# Changing a nanobody against a DUF3303 domain-containing protein

The target is a DUF3303 domain-containing protein from Alphaproteobacteria.

Target sequence: MITVKLRAGMLTSQFKRGGTVMKYAMVWRERRYGSAEAAESAQQRVLSLMQNWKEPEGVAFLQFVVRVGEYGGVALLETDDLSSIHQMTSTFAVFEFEVWPVLDVGDALAAEGAAVAWRESVS

Starting nanobody, numbered sequentially along the chain: QVQLQESGGGVVGPGGSLRLACAFSGRIADFYHLAWFRQTPGEERDFVAAINWFFGSTSYGDFVEGRFTITRDNAKNTVNLQMNFLKPEDTADYYCAASFSARDKSYVQYWGQGTQVTVSS

Structure prediction before any mutation:
Amino acid sequence: MITVKLRAGMLTSQFKRGGTVMKYAMVWRERRYGSAEAAESAQQRVLSLMQNWKEPEGVAFLQFVVRVGEYGGVALLETDDLSSIHQMTSTFAVFEFEVWPVLDVGDALAAEGAAVAWRESVS
Amino acid sequence: QVQLQESGGGVVGPGGSLRLACAFSGRIADFYHLAWFRQTPGEERDFVAAINWFFGSTSYGDFVEGRFTITRDNAKNTVNLQMNFLKPEDTADYYCAASFSARDKSYVQYWGQGTQVTVSS
């Protein structure tokens, strides 16, 4: 009983902390609405949502820019909880989102080098 | 370059109020969040409050319990922290911060010099 309580406490704390912080590229664009009036209405909806929206905890926006000439944008963000991304994309459903996990170029090259090394070891 | 300067710290009795201000210069727009953290000797800096500079959304540390309010004045390049119903445990150095994250101090890019708040009976 005592051993189980201590292990359960440690496991609970460990699982609540989530995983490693990961970097994501997020691209969004307005949905096709078929008219200028519908697009203007969607823009007004986004501004209203932004005035009251609170960001999910544990998200850092490293870059957040908007596209010139189109209603949409690009963000580079970090988080250890994918549900935070899902919450954001669900909140702003007037947009279509693309989300890609990304690596810094140094980490990407290290992983590629490890893959090449393994392949060369299998002759 | 960004510079942050706090003011408004001081000594107050329990239940009292103080208003801290953070004036900044330079290009704050790149960081999105202004925040307050506090530190007691021998402890790490704890999150107090943050505001998104552009959209005005706010967040607060759990210990604030509705007693503090963060606001911004974009025209004056200032962020204020109204602290009400102060308790002795609120005694700390208070730091203004410019950050990529609302509450994660590892994303703070610039810190102010700090201002001391003392709540004594």

Every structure and effect on binding described here is computed rather than measured.

1. The first mutant carries F55V in the nanobody's second complementarity-determining region (CDR2) and scores below the starting design. Valine replaces an aromatic ring with a small branched side chain, but neither molecule is placed reliably on the target, so contacts cannot explain the result. The starting design remains the parent, the best design so far and the basis of the next mutant.

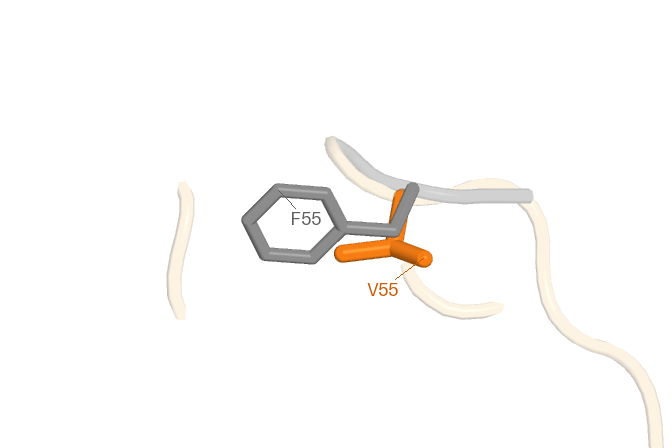
F55V, with the old binder laid onto the new pose, the old side chain gray and the new one orange; target residues, blue in close-ups, are too distant to be drawn here. Each close-up shows one of several predicted models, with close polar atoms joined by dashes; the text goes by what most predictions agree on, which may be fewer bonds.

2. Combining Y32W in CDR1 with F55Y in CDR2 also underperforms in silico. Both changes preserve aromatic character, one enlarging the ring system and the other adding a hydroxyl. There is still no dependable model of the complex to interpret, and neither is kept.

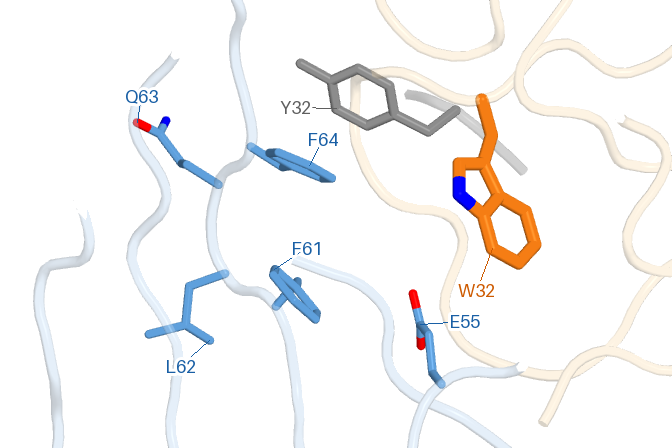
Y32W with target residues Glu55, Phe61, Leu62, Gln63 and Phe64.

3. With S59D in CDR2 and F100H in CDR3, predicted affinity rises. The nanobody now takes up a defined position, in which its Asp59 forms a salt bridge with target Lys54. Its His100 lies against Phe61 and Leu62 on a target strand, hydrogen bonding to the Phe61 backbone through both its main chain and its side chain. Serine could not supply that charge, nor phenylalanine that side-chain bond, so either change may contribute. Both pass into the new parent.

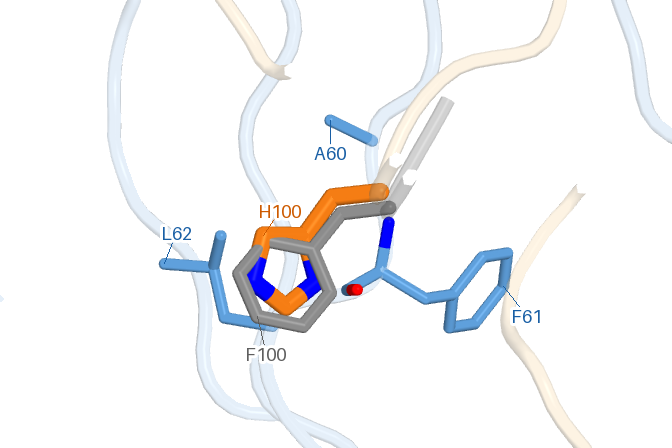
F100H with target residues Ala60, Phe61 and Leu62.

4. The single CDR3 change H100L scores about level with the parent. Leucine loses the hydrogen bonds to target Phe61 and only grazes the stretch from Val59 to Leu62. The contacts do not explain why this costs so little, but the result suggests that histidine's particular bonds are dispensable. The parent keeps His100.

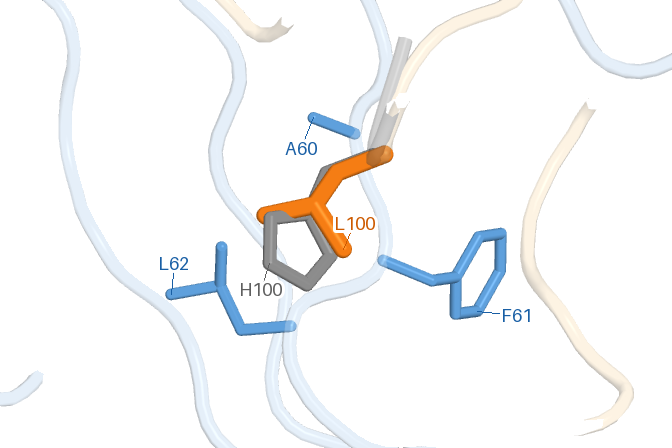
H100L beside target residues Ala60, Phe61 and Leu62.

5. When H100L is paired with Y107K, also in CDR3, predicted affinity falls sharply. In the parent, Tyr107 rests against target Ala60 and Glu78 and hydrogen bonds to the glutamate, whereas the mutant has no reliable placement. Lysine could in principle pair with an acid, but it lacks tyrosine's rigid, flat surface. Since H100L alone is neutral, the likelier cause is Y107K or the combination. Both changes are dropped.

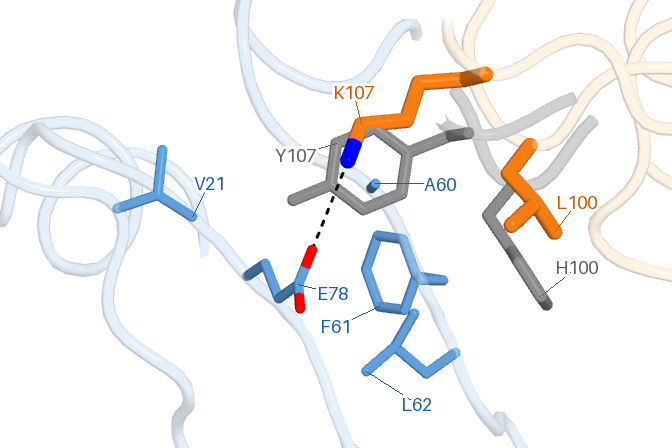
H100L and Y107K with target residues Val21, Ala60, Phe61, Leu62 and Glu78.

6. The CDR1 mutant F31Y outperforms the parent in silico. Binder Phe31 lay along the target strand from Phe61 to Phe64. Tyrosine stays against those two aromatic residues and also reaches target Glu55, forming a hydrogen bond that plausibly helps. The effect may be partly indirect: binder Ser57 gains a hydrogen bond to the backbone of target Trp53, binder Ser101 meets target Ala60, and binder Phe55 leaves target Phe64. F31Y is carried forward.

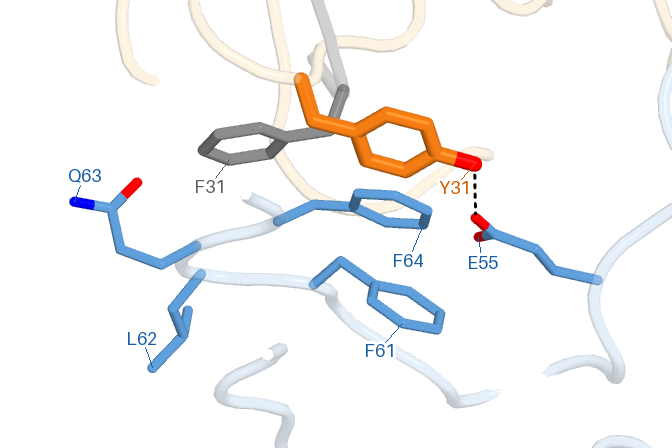
F31Y with target residues Glu55, Phe61, Leu62, Gln63 and Phe64.

7. A mutant with Y31T in CDR1 and R103N and Y107Q in CDR3 scores far below the parent. It gives up two rings that each combine packing with a hydrogen bond: binder Tyr31 at target Glu55, Phe61 and Phe64, and binder Tyr107 at target Ala60, Leu62 and Glu78. It also replaces the arginine lying against target Glu57. No trustworthy complex emerges, and the loss cannot be assigned to one change. The parent stands.

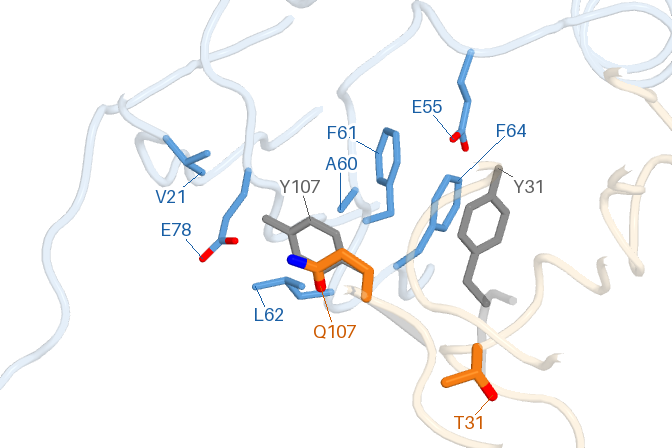
Y107Q and Y31T laid onto the parent's pose, with target residues including Glu55, Ala60, Phe61, Leu62, Phe64 and Glu78.

8. Predicted affinity rises with A102R in CDR3. Alanine made no persistent contact, while arginine extends along target Lys54 and hydrogen bonds to the backbone of target Glu55. An arginine beside a lysine risks repulsion, but here its reach and hydrogen-bond donors appear to outweigh that cost. This mutant becomes the parent.

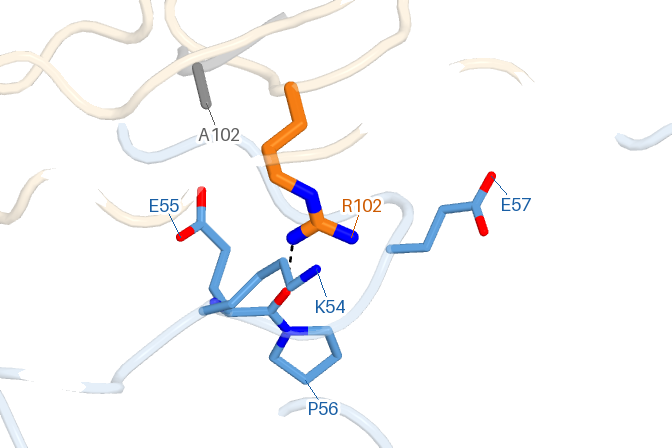
A102R with target residues Lys54, Glu55, Pro56 and Glu57.

9. Changing all three loops, with D30E, D59R and Y107A, gives a mutant that underperforms badly in silico. In the parent, Asp30 and Asp59 only brush target Gln63 and Lys54, respectively, while Tyr107 is well engaged. Removing that ring and putting another positive charge near the target lysine could both hurt, but the mutant's position is too uncertain to separate these explanations. None of the changes is retained.

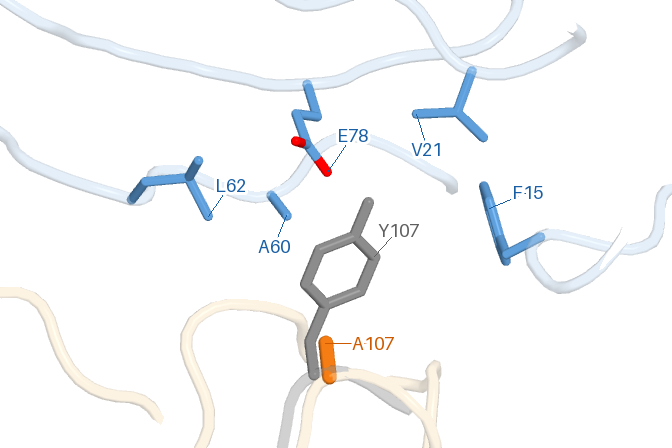
Y107A laid onto the parent's pose, with target residues Phe15, Val21, Ala60, Leu62 and Glu78.

10. Together, D30G and Y31F in CDR1 and H100L in CDR3 leave predicted affinity essentially unchanged. Binder Gly30 gives up only a marginal contact. Binder Phe31 loses the hydrogen bond to target Glu55 but still touches it, along with target Trp53, Phe61 and Phe64. This time binder Leu100 preserves the main-chain bond to target Phe61, a bond that needs no particular side chain. Binder Arg102 gains a salt bridge with target Glu55, perhaps offsetting the losses. The parent is kept.

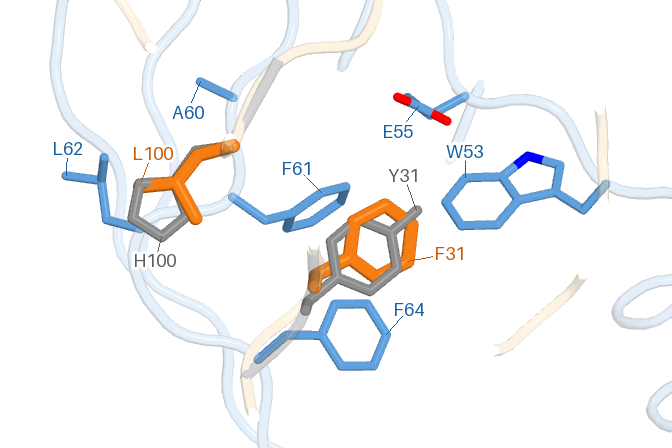
Y31F and H100L with target residues Trp53, Glu55, Ala60, Phe61, Leu62 and Phe64.

11. On its own, Y107N in CDR3 scores below the parent. Asparagine still touches target Ala60 but loses Leu62 and Glu78, including the hydrogen bond. Although polar, it is probably too short to span the site as tyrosine does. Added packing between binder Arg102 and target Glu55 does not make up the difference, and Tyr107 stays.

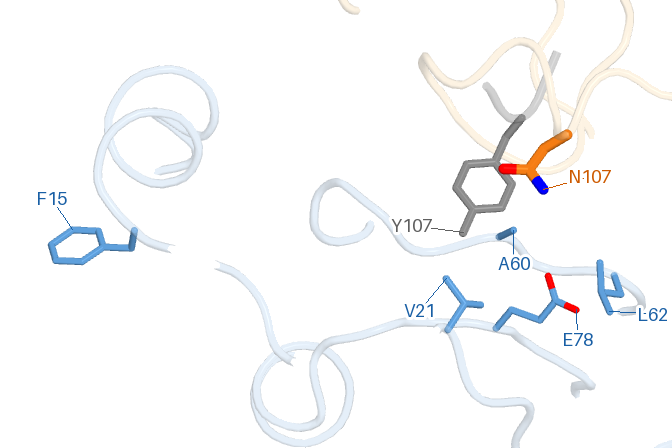
Y107N with target residues Phe15, Val21, Ala60, Leu62 and Glu78.

12. The combination of Y31F in CDR1 with F55V and T58R in CDR2 scores above the parent. Binder Phe31 trades target Glu55 for Trp53, while keeping Phe61 and Phe64. At binder position 55, phenylalanine touched target Met50 and Trp53; valine keeps Met50 and adds a main-chain hydrogen bond with target Asn52. Binder Arg58 retains the backbone bond that threonine made to target Lys54. Elsewhere, binder Ser57 settles against target Asn52 and Lys54, and binder Arg102 forms a salt bridge with target Glu55. CDR2 may fit the target loop more closely, but no single change can take the credit. Indeed, F55V scored below the starting design and Y31F reverses an earlier gain, so their effects may depend on context. All three enter the new parent.

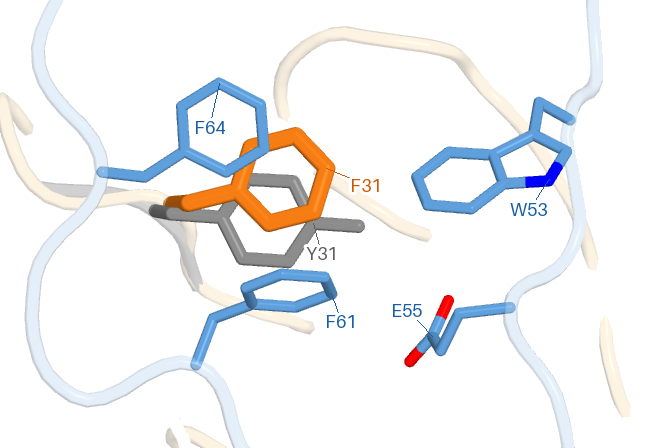
Y31F with target residues Trp53, Glu55, Phe61 and Phe64.

13. With G56D in CDR2 and R103K and Y107P in CDR3, predicted affinity falls steeply. The parent's Gly56 and Arg103 make only glancing contact with target Asn52 and Glu57, respectively, so Tyr107 is the most engaged residue replaced. Proline removes its aromatic ring and constrains the backbone, while losing glycine may also restrict CDR2. These remain possibilities, because the mutant finds no convincing position on the target. It is set aside.

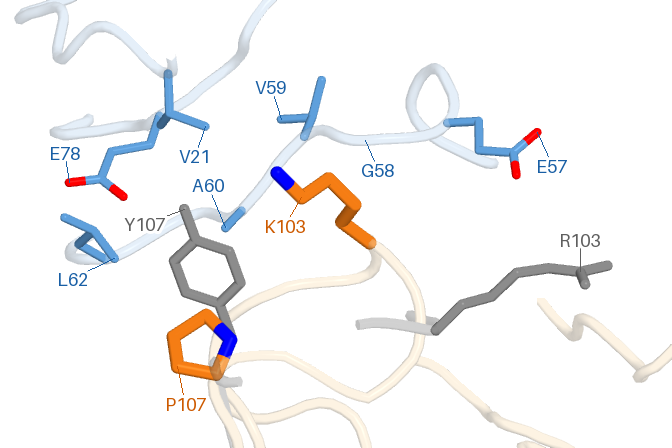
Y107P and R103K laid onto the parent's pose, with target residues including Glu57, Ala60, Leu62 and Glu78.

14. The CDR3 mutant Y107I greatly underperforms in silico. With tyrosine's contacts to target Ala60, Leu62 and Glu78 at stake, this one change is enough to leave the complex poorly defined. Isoleucine is hydrophobic but has neither a flat ring nor a hydroxyl, which suggests that hydrophobicity alone does not satisfy the site. The parent is unchanged.

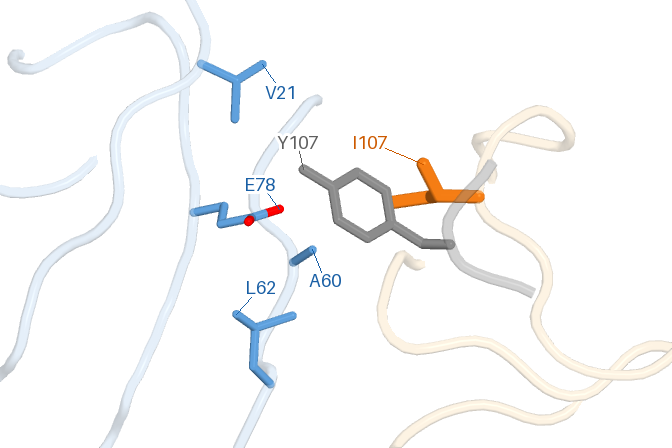
Y107I with target residues Val21, Ala60, Leu62 and Glu78.

15. Introducing G56Q and R58D in CDR2 with Y107H in CDR3 yields a mutant that scores far below the parent. Binder His107 keeps contact with target Ala60 and a hydrogen bond to Glu78, but no longer packs against Leu62 or Glu78. Binder Asp58 preserves the backbone bond to target Lys54, and binder Gln56 gains a main-chain bond with target Gln51. However, the binder loses the Val55 bond and Ser57 packing to target Asn52, and its Phe31 parts from target Trp53. Extra CDR3 contacts with target Glu55, Glu57 and Ala60 do not compensate. Either the smaller ring or the altered CDR2 could be responsible, and all three changes are discarded.

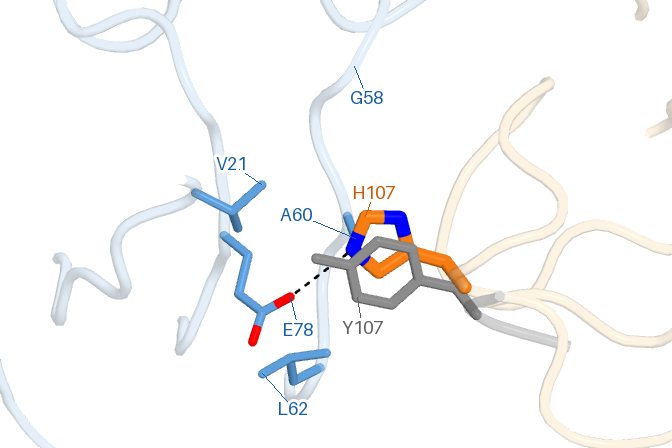
Y107H with target residues Val21, Gly58, Ala60, Leu62 and Glu78.

16. For Y107A alone, predicted affinity falls a long way. Alanine's methyl group scarcely reaches target Ala60 and misses Leu62 and Glu78. The nanobody shifts: its CDR3 picks up contacts with target Glu55, Val59 and Ala60, but its Phe31 loses target Trp53 and its Val55 loses target Met50 and Asn52. Tyr107 therefore seems to help position the other loops as well, and it is retained.

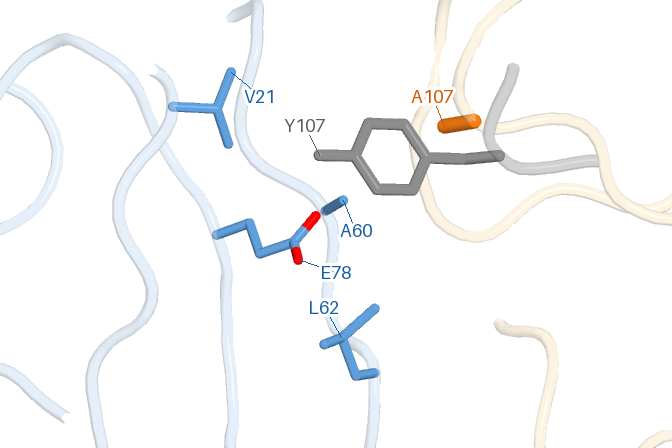
Y107A with target residues Val21, Ala60, Leu62 and Glu78.

17. The Y107V mutant scores far below the parent. Of tyrosine's target partners, valine keeps only Ala60, and the nanobody again moves. Binder Arg102 escapes the like charge of target Lys54 and lies against Glu55, while binder Arg103 meets target Glu57. These adjustments apparently cannot replace a side chain long enough to reach target Leu62 and Glu78. The change is not adopted.

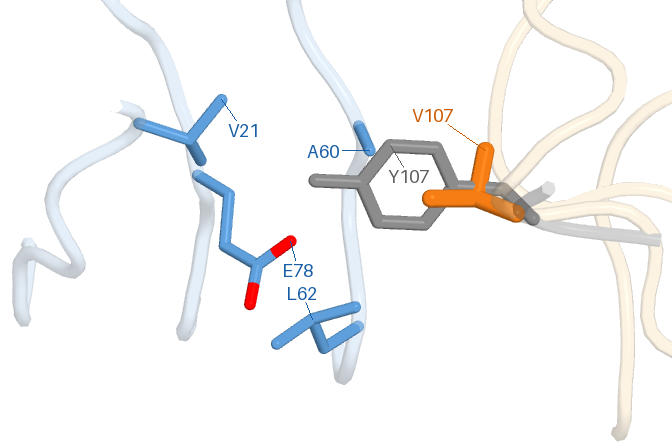
Y107V with target residues Val21, Ala60, Leu62 and Glu78.

The best design overall is mutant 12, which differs from the start by F55V, T58R, S59D, F100H and A102R, position 31 having returned to phenylalanine. It scores far above the starting nanobody, and its interface is predicted with moderate confidence.

Final sequence: QVQLQESGGGVVGPGGSLRLACAFSGRIADFYHLAWFRQTPGEERDFVAAINWFVGSRDYGDFVEGRFTITRDNAKNTVNLQMNFLKPEDTADYYCAASHSRRDKSYVQYWGQGTQVTVSS

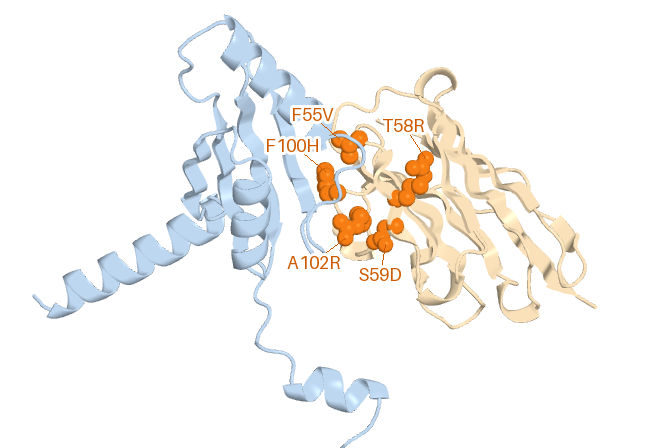
The whole final complex, with the target pale blue, the binder pale orange and the side chains that differ from the start as orange spheres.

Against this target, the predictions most clearly favor tyrosine at binder position 107, where it covers target Ala60 and Leu62 and hydrogen bonds to Glu78. They also favor an aromatic residue at binder position 31, facing target Phe61 and Phe64, with either phenylalanine or tyrosine serving according to context. Binder position 100 pairs with the backbone of target Phe61 and accepts histidine or leucine. At binder position 102, arginine is preferred to alanine and reaches target Lys54 and Glu55, the latter also hydrogen bonded by binder His33.

In CDR2, the favored arrangement runs Val55, Ser57 and Arg58 along target residues Met50 to Lys54, using hydrogen bonds that involve the backbone, with binder Asp59 opposite the lysine. The gains there come only from combined changes, so the individual side-chain preferences are less certain. Above all, the predictions argue against replacing binder Tyr107: every mutant that does so has lower predicted affinity, whether the substitute is small, branched, polar or charged.